Tuning a minibinder against a streptococcal thioesterase

The target is a PaaI family thioesterase from Streptococcus.

Target sequence: MKDLKLTQIVAFDNAIIEEVGEGHVLVSTVVGQQSLNIYGHAHGGYLFTLCDEVSGLTAMTVGCDTVTIQSNINYLKAAKVGQKLWIQSNMLHNGRTTKVIEVTIKNEGANLLVKGTFTMFVTGLRDSKEDEV

Starting minibinder sequence: MRNRSLMTLEVQLYYIIRKLVKKGASEEEARRTLRKVVRRQSDVDPEEGEEVVDELIDEFFNN

Folding the sequences together gives this model.
Amino acid sequence: MKDLKLTQIVAFDNAIIEEVGEGHVLVSTVVGQQSLNIYGHAHGGYLFTLCDEVSGLTAMTVGCDTVTIQSNINYLKAAKVGQKLWIQSNMLHNGRTTKVIEVTIKNEGANLLVKGTFTMFVTGLRDSKEDEV
Amino acid sequence: MRNRSLMTLEVQLYYIIRKLVKKGASEEEARRTLRKVVRRQSDVDPEEGEEVVDELIDEFFNN
């Protein structure tokens, strides 16, 4: 197909931070049409993006800019358009150069849909950028 | 309307206020500092930024 356009998967267009603490973040979001696979379920890449972005936010709660260098994810139950999802993180390891963060996605019934573990590599410290605090 | 920039700013402000409170900053000092950060964010609606500041101040200085 010579005119193929890739559909962008949108994450966080309607996301809300519900809770922020040292080494943990809770985000809620509603699955939109732009987040579906060809079967009408939430795309695995969309769910991964939610977990990966929340992992980055979690590293920020301890003052770090990071990049993901390794992850493991399990898709345990499907999510469908219109469902509200809760993405919860918990920092398991707060090393100087690496952070290990566990992230889960649950639905309104508290059913576990996704579980992942993300290893983040520190690329910078927010405290080292001009001491404007 | 919420966006990714506002979420990033919210977490950044959380980290900053936590440090300020730990160092003994007053509510007024903390609010002033957080507002400076919000004003530097050209891609965030100032009203939404101010709402985040108010929420964090209330959370940390819960009177």

All structures and changes in binding described here are computed predictions, not laboratory measurements.

What is the net effect on binding when the starting design takes the replacement Q12E? A predicted gain. The binder's Gln12 only grazes the target's Met60 and Arg126, whereas Glu12 lies against Arg126 and forms a salt bridge with it. The side chains are similar in size, so the new negative charge probably explains the gain. This mutant becomes the current lead.

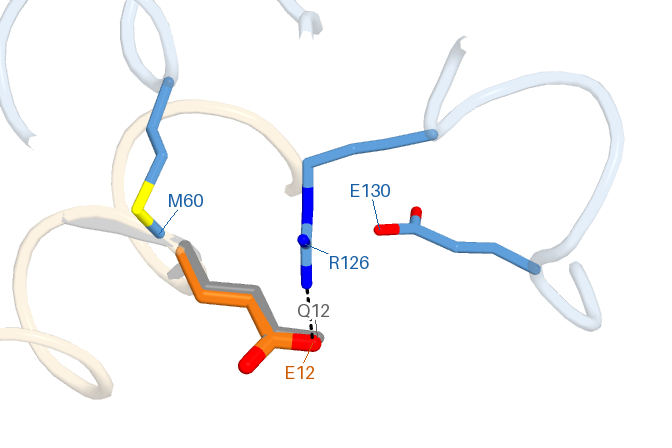
Q12E, with the old side chain in gray, the new one in orange, and the target's Met60, Arg126 and Glu130 in blue. Dashes in these pictures mark polar contacts in a single prediction; the discussion ignores those that don't recur across predictions.

Does V11A undermine what the current lead already does well? Yes, predicted binding falls sharply. The binder's Val11 rests against the target's Leu57, Met60 and Thr61, and alanine loses Thr61. Despite new contacts from neighboring binder residues, the smaller side chain probably leaves this largely nonpolar patch underfilled.

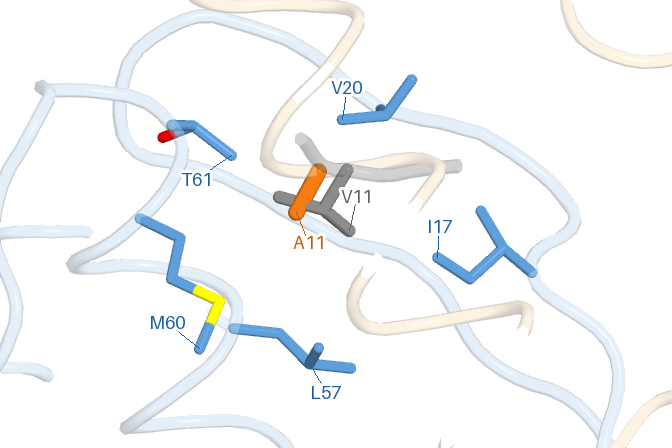
V11A among the target's Leu57, Met60 and Thr61.

Does R2H improve binding, or is it a liability? Neither; it is predicted to be neutral. Binder position 2 makes no lasting contact with the target as either arginine or histidine, and the lead keeps Arg2.

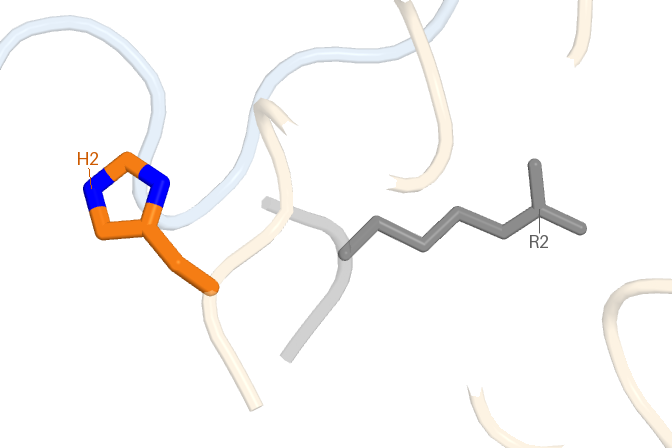
R2H, with the old binder laid onto the new pose and no target residue near enough to draw.

Any binding penalty from E12N? Yes, a predicted penalty. The binder's Asn12 hydrogen-bonds to the target's Arg126 but gives up glutamate's packing and salt bridge. A shorter, neutral side chain seems a poorer partner for arginine, and Glu12 stays.

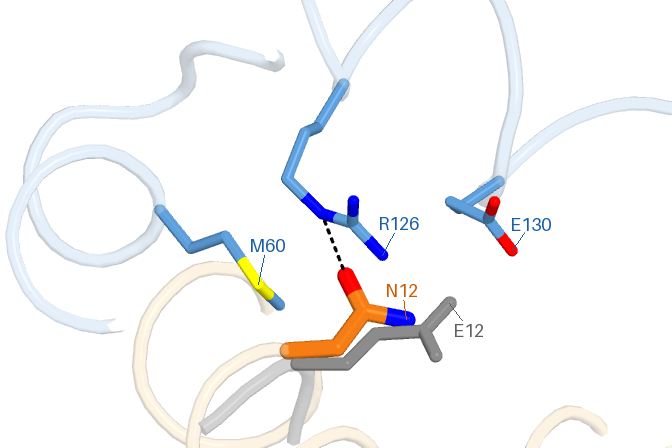
E12N beside the target's Met60, Arg126 and Glu130.

Is binding enhanced by V11R? No, it is predicted to be greatly diminished. The mutant cannot be placed reliably on the target, so its contacts are unknown. A long, charged arginine probably cannot fit where valine meets the target's Leu57 and Met60.

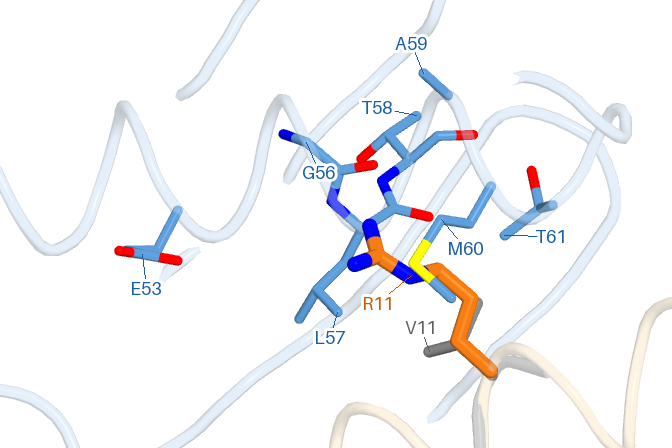
V11R laid onto the earlier design's pose, near the target's Leu57, Met60 and Thr61.

Do R4T, E12Q and K23Q together weaken or strengthen the binder's grip? They greatly weaken the predicted grip, leaving its position uncertain. In the lead, Arg4 and Glu12 form salt bridges with the target's Glu53 and Arg126, respectively, while Lys23 has no stable partner. E12Q undoes the earlier gain, and losing Arg4 may add to the damage, though its share cannot be separated.

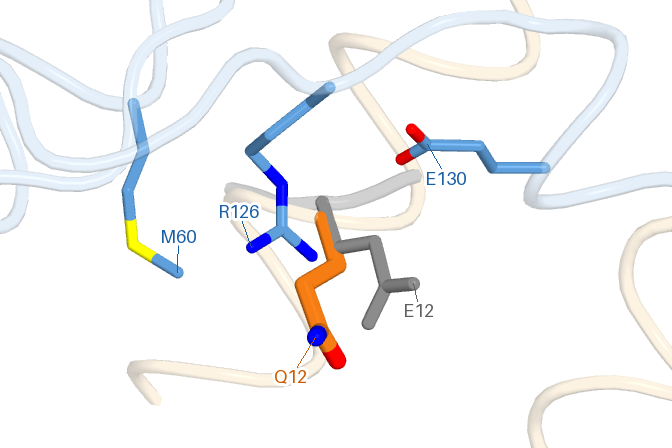
E12Q with the target's Met60, Arg126 and Glu130.

What is the net effect of R18D, K19Y and R40E? A large predicted loss, with no dependable binding arrangement. The lead's Arg18 pairs with the target's Glu22, and its Lys19 with the target's Asp127 and Glu130; its Arg40 makes no regular contact. Removing positive charges from this acidic surface while adding aspartate is a plausible cause, but no single replacement can be blamed.

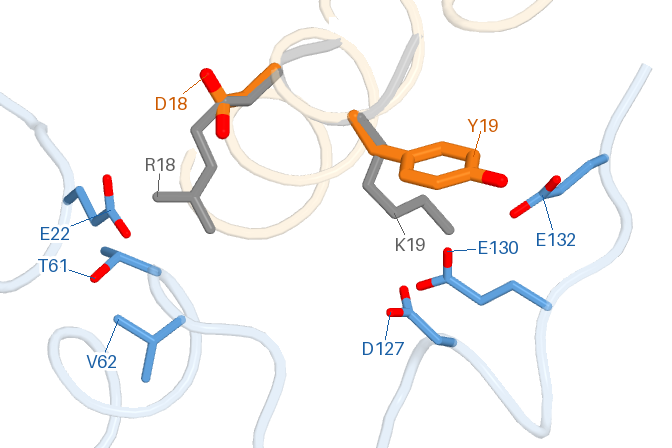
K19Y and R18D laid onto the earlier design's pose, near the target's Glu22, Asp127 and Glu130.

Does Y14W undermine the current lead? No, it builds on it, with better predicted binding. The binder's Tyr14 lies against the target's Val20, Gly21 and Thr61 and hydrogen-bonds to the backbone of Glu22. Trp14 extends that packing to Glu22 and bonds to the Val20 backbone instead. The broader ring seems to cover this surface well enough to outweigh contacts lost by the binder's Val11 and Arg18. Trp14 is carried forward.

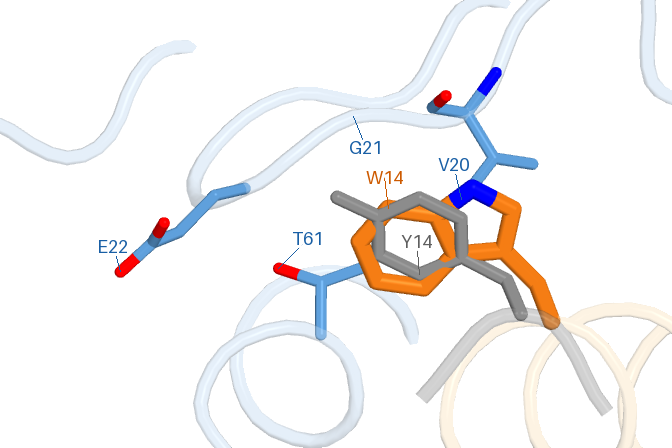
Y14W against the target's Val20, Gly21, Glu22 and Thr61.

Do E10Q, K22R and T33V improve binding, or are they a liability? They improve predicted binding, and all three join the lead. The binder's Arg22 forms a salt bridge with the target's Glu22, where lysine had no steady partner. Its Gln10 touches the target's Ile17 as glutamate did, and its position 33 stays out of contact. The new bridge may help, as may removing a charge beside nonpolar isoleucine, but neither is tested alone.

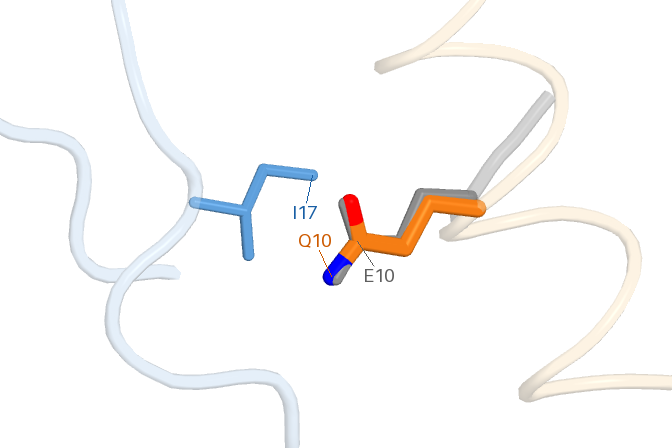
E10Q next to the target's Ile17.

Any binding penalty from M1L? None is predicted, and no bonus either. Neither residue holds on to the target from the binder's opening loop. The binder's Arg4 gains packing against the target's Glu53 without evident benefit, and the lead is unchanged.

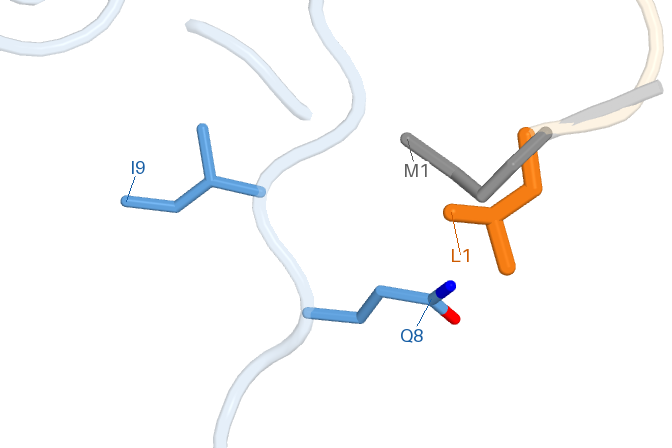
M1L with the target's Gln8 and Ile9.

Is binding enhanced by E12K, K19E and R22Q? No, predicted binding is diminished. The binder's Lys12 finds a salt bridge with the target's Glu130 but brings positive charge close to Arg126. Binder positions 19 and 22 lose their bridges to the target's Asp127 and Glu22, and the binder's Tyr15 also lets go of Asp127. Together, the replacements appear to spoil the match between charges.

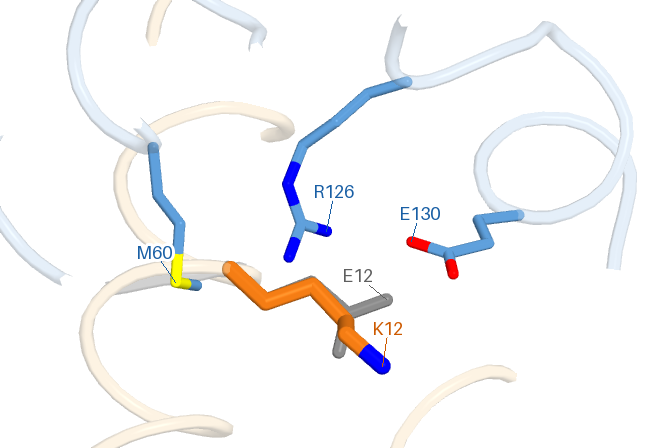
E12K near the target's Met60, Arg126 and Glu130.

Do Y15L, R18D and V37F weaken or strengthen the grip? They weaken it severely in the prediction. The binder's Leu15 keeps the target's Thr61 but loses tyrosine's contacts with Gly63 and Asp127. Its Asp18 loses the bridge to the target's Glu22, which may now repel it, and its position 37 only brushes the target before and after. The binder also shifts, detaching its Asn3. The losses at 15 and 18 are the likeliest causes, in unknown proportion.

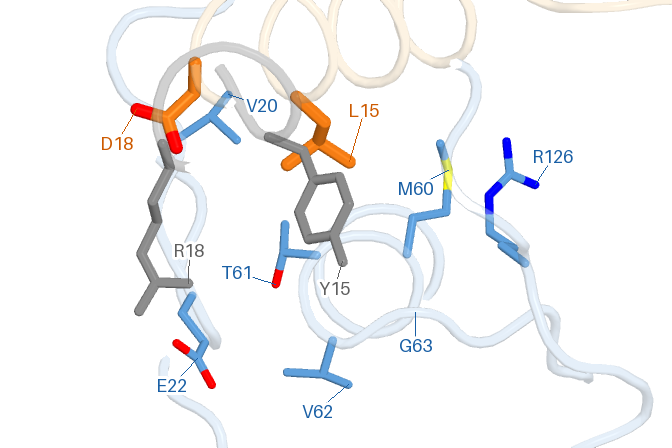
Y15L and R18D with the target's Glu22, Thr61 and Gly63.

What is the net effect of Y15W? A predicted loss. The binder's Trp15 lies against the target's Thr61, Val62, Gly63 and Asp127 but lacks tyrosine's hydrogen bond to Asp127. A new salt bridge from the binder's Lys23 to the target's Asp131 does not compensate. The hydroxyl seems to matter more here than a larger ring, and Tyr15 stays.

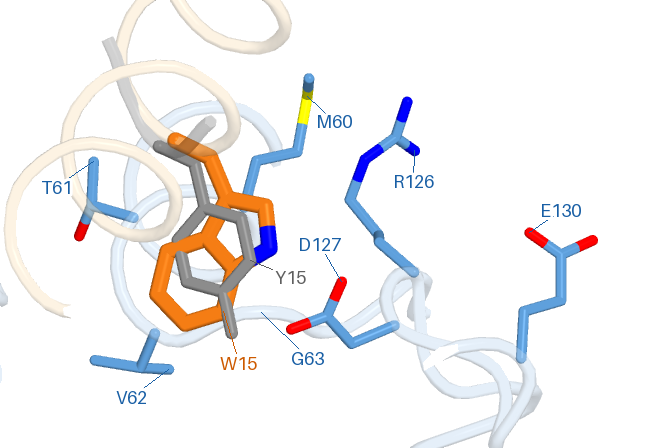
Y15W beside the target's Thr61, Val62, Gly63 and Asp127.

Do M1G, T8I and I17T undermine what the lead does well? No, they build on its predicted binding, and all three are kept. Binder positions 1 and 17 have no persistent target contact before or after, while Ile8 meets the target's Met60 just as threonine did. Nonpolar isoleucine may suit methionine better, but the unchanged contacts do not establish the cause.

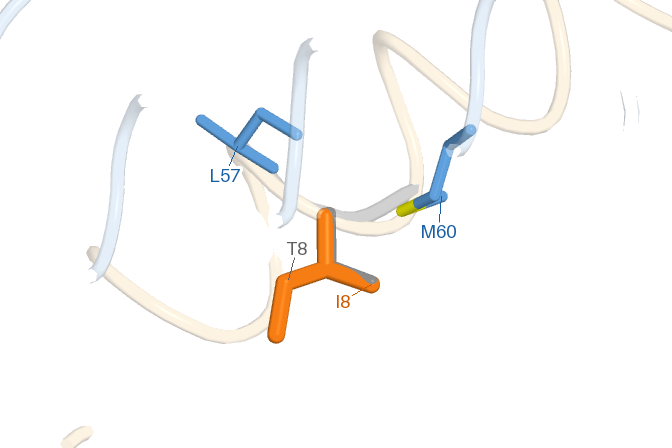
T8I next to the target's Leu57 and Met60.

Does P46L improve binding, or is it a liability? Neither, according to the prediction. Position 46, in the binder's third helix, stays out of steady contact. The binder's Arg18 loses its packing against the target's Glu22 at no apparent cost, and the lead retains Pro46.

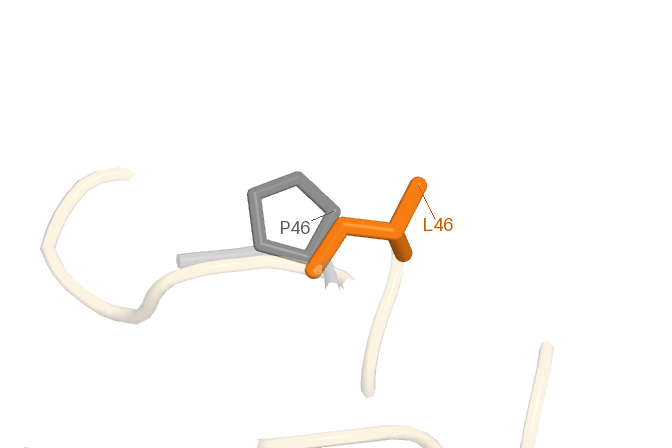
P46L, with no target residue close enough to draw.

Any binding penalty from N3Y, Q10I and R22K? Yes, a penalty is predicted. The binder's Asn3 hydrogen-bonds to the target backbone at Phe12 and Ala15, whereas Tyr3 merely rests against the target's Asp13 and Asn14. The binder's Ile10 still touches the target's Ile17, but its Lys22 loses the bridge to the target's Glu22. Either loss of polar contact could contribute.

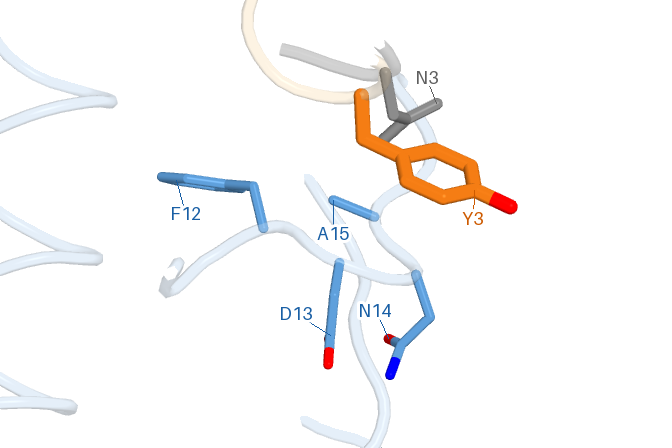
N3Y with the target's Phe12, Asp13, Asn14 and Ala15.

Is binding enhanced by V11N? No, it is predicted to be much diminished, and no trustworthy placement emerges. Asparagine is close to valine in size, but its polar amide probably suits the target's Leu57 and Met60 poorly. Taken with alanine and arginine, this suggests that binder position 11 needs both a fitting size and nonpolar character.

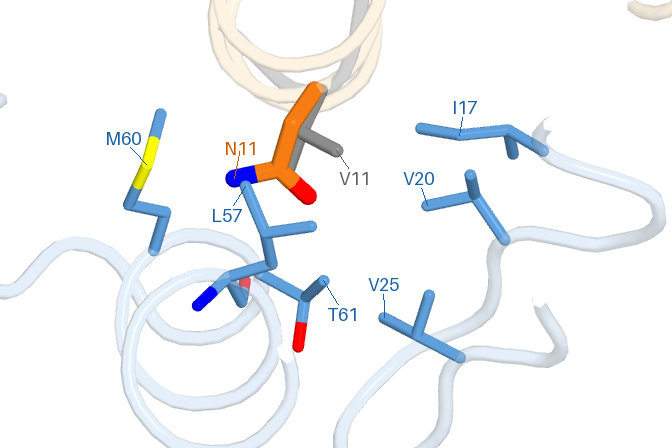
V11N laid onto the earlier design's pose, near the target's Leu57, Met60 and Thr61.

The best design overall carries M1G, T8I, E10Q, Q12E, Y14W, I17T, K22R and T33V. Its interface is confidently modelled, and its predicted binding is far better than that of the starting design.

Final sequence: GRNRSLMILQVELWYITRKLVRKGASEEEARRVLRKVVRRQSDVDPEEGEEVVDELIDEFFNN

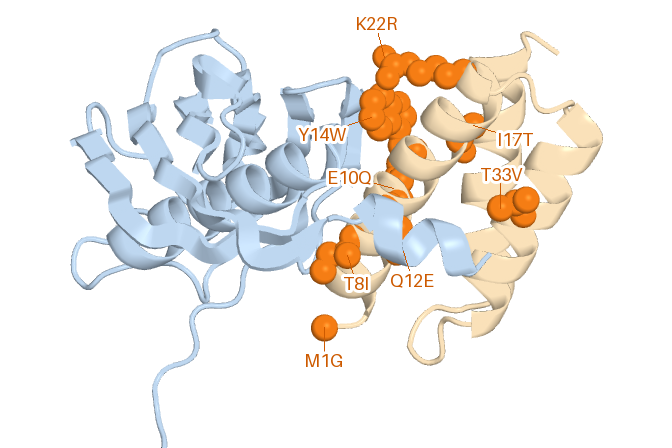
The whole final complex, with the target in pale blue, the binder in pale orange, and side chains that differ from the start as orange spheres.

The predictions favor a binder whose first helix presents a nonpolar center. Met7 lies against the target's Phe12, Ala15, Ile17 and Val27, Ile8 against Met60, and a compact Val11 against Leu57 and Met60. Beside them, binder position 14 prefers tryptophan to tyrosine, while position 15 does best with a tyrosine that hydrogen-bonds to the target's Asp127.

Around that center, they favor matched polar partners, most clearly the binder's Glu12 opposite the target's Arg126. Combined replacements also support, less directly, keeping the binder's Asn3 for the target backbone, Arg4 for Glu53, Arg18 and Arg22 for Glu22, and Lys19 for Asp127. The predictions argue against a smaller, polar or charged residue at binder position 11, a neutral or positive one at 12, loss of the hydroxyl at 15, and acidic residues at 18 or 19.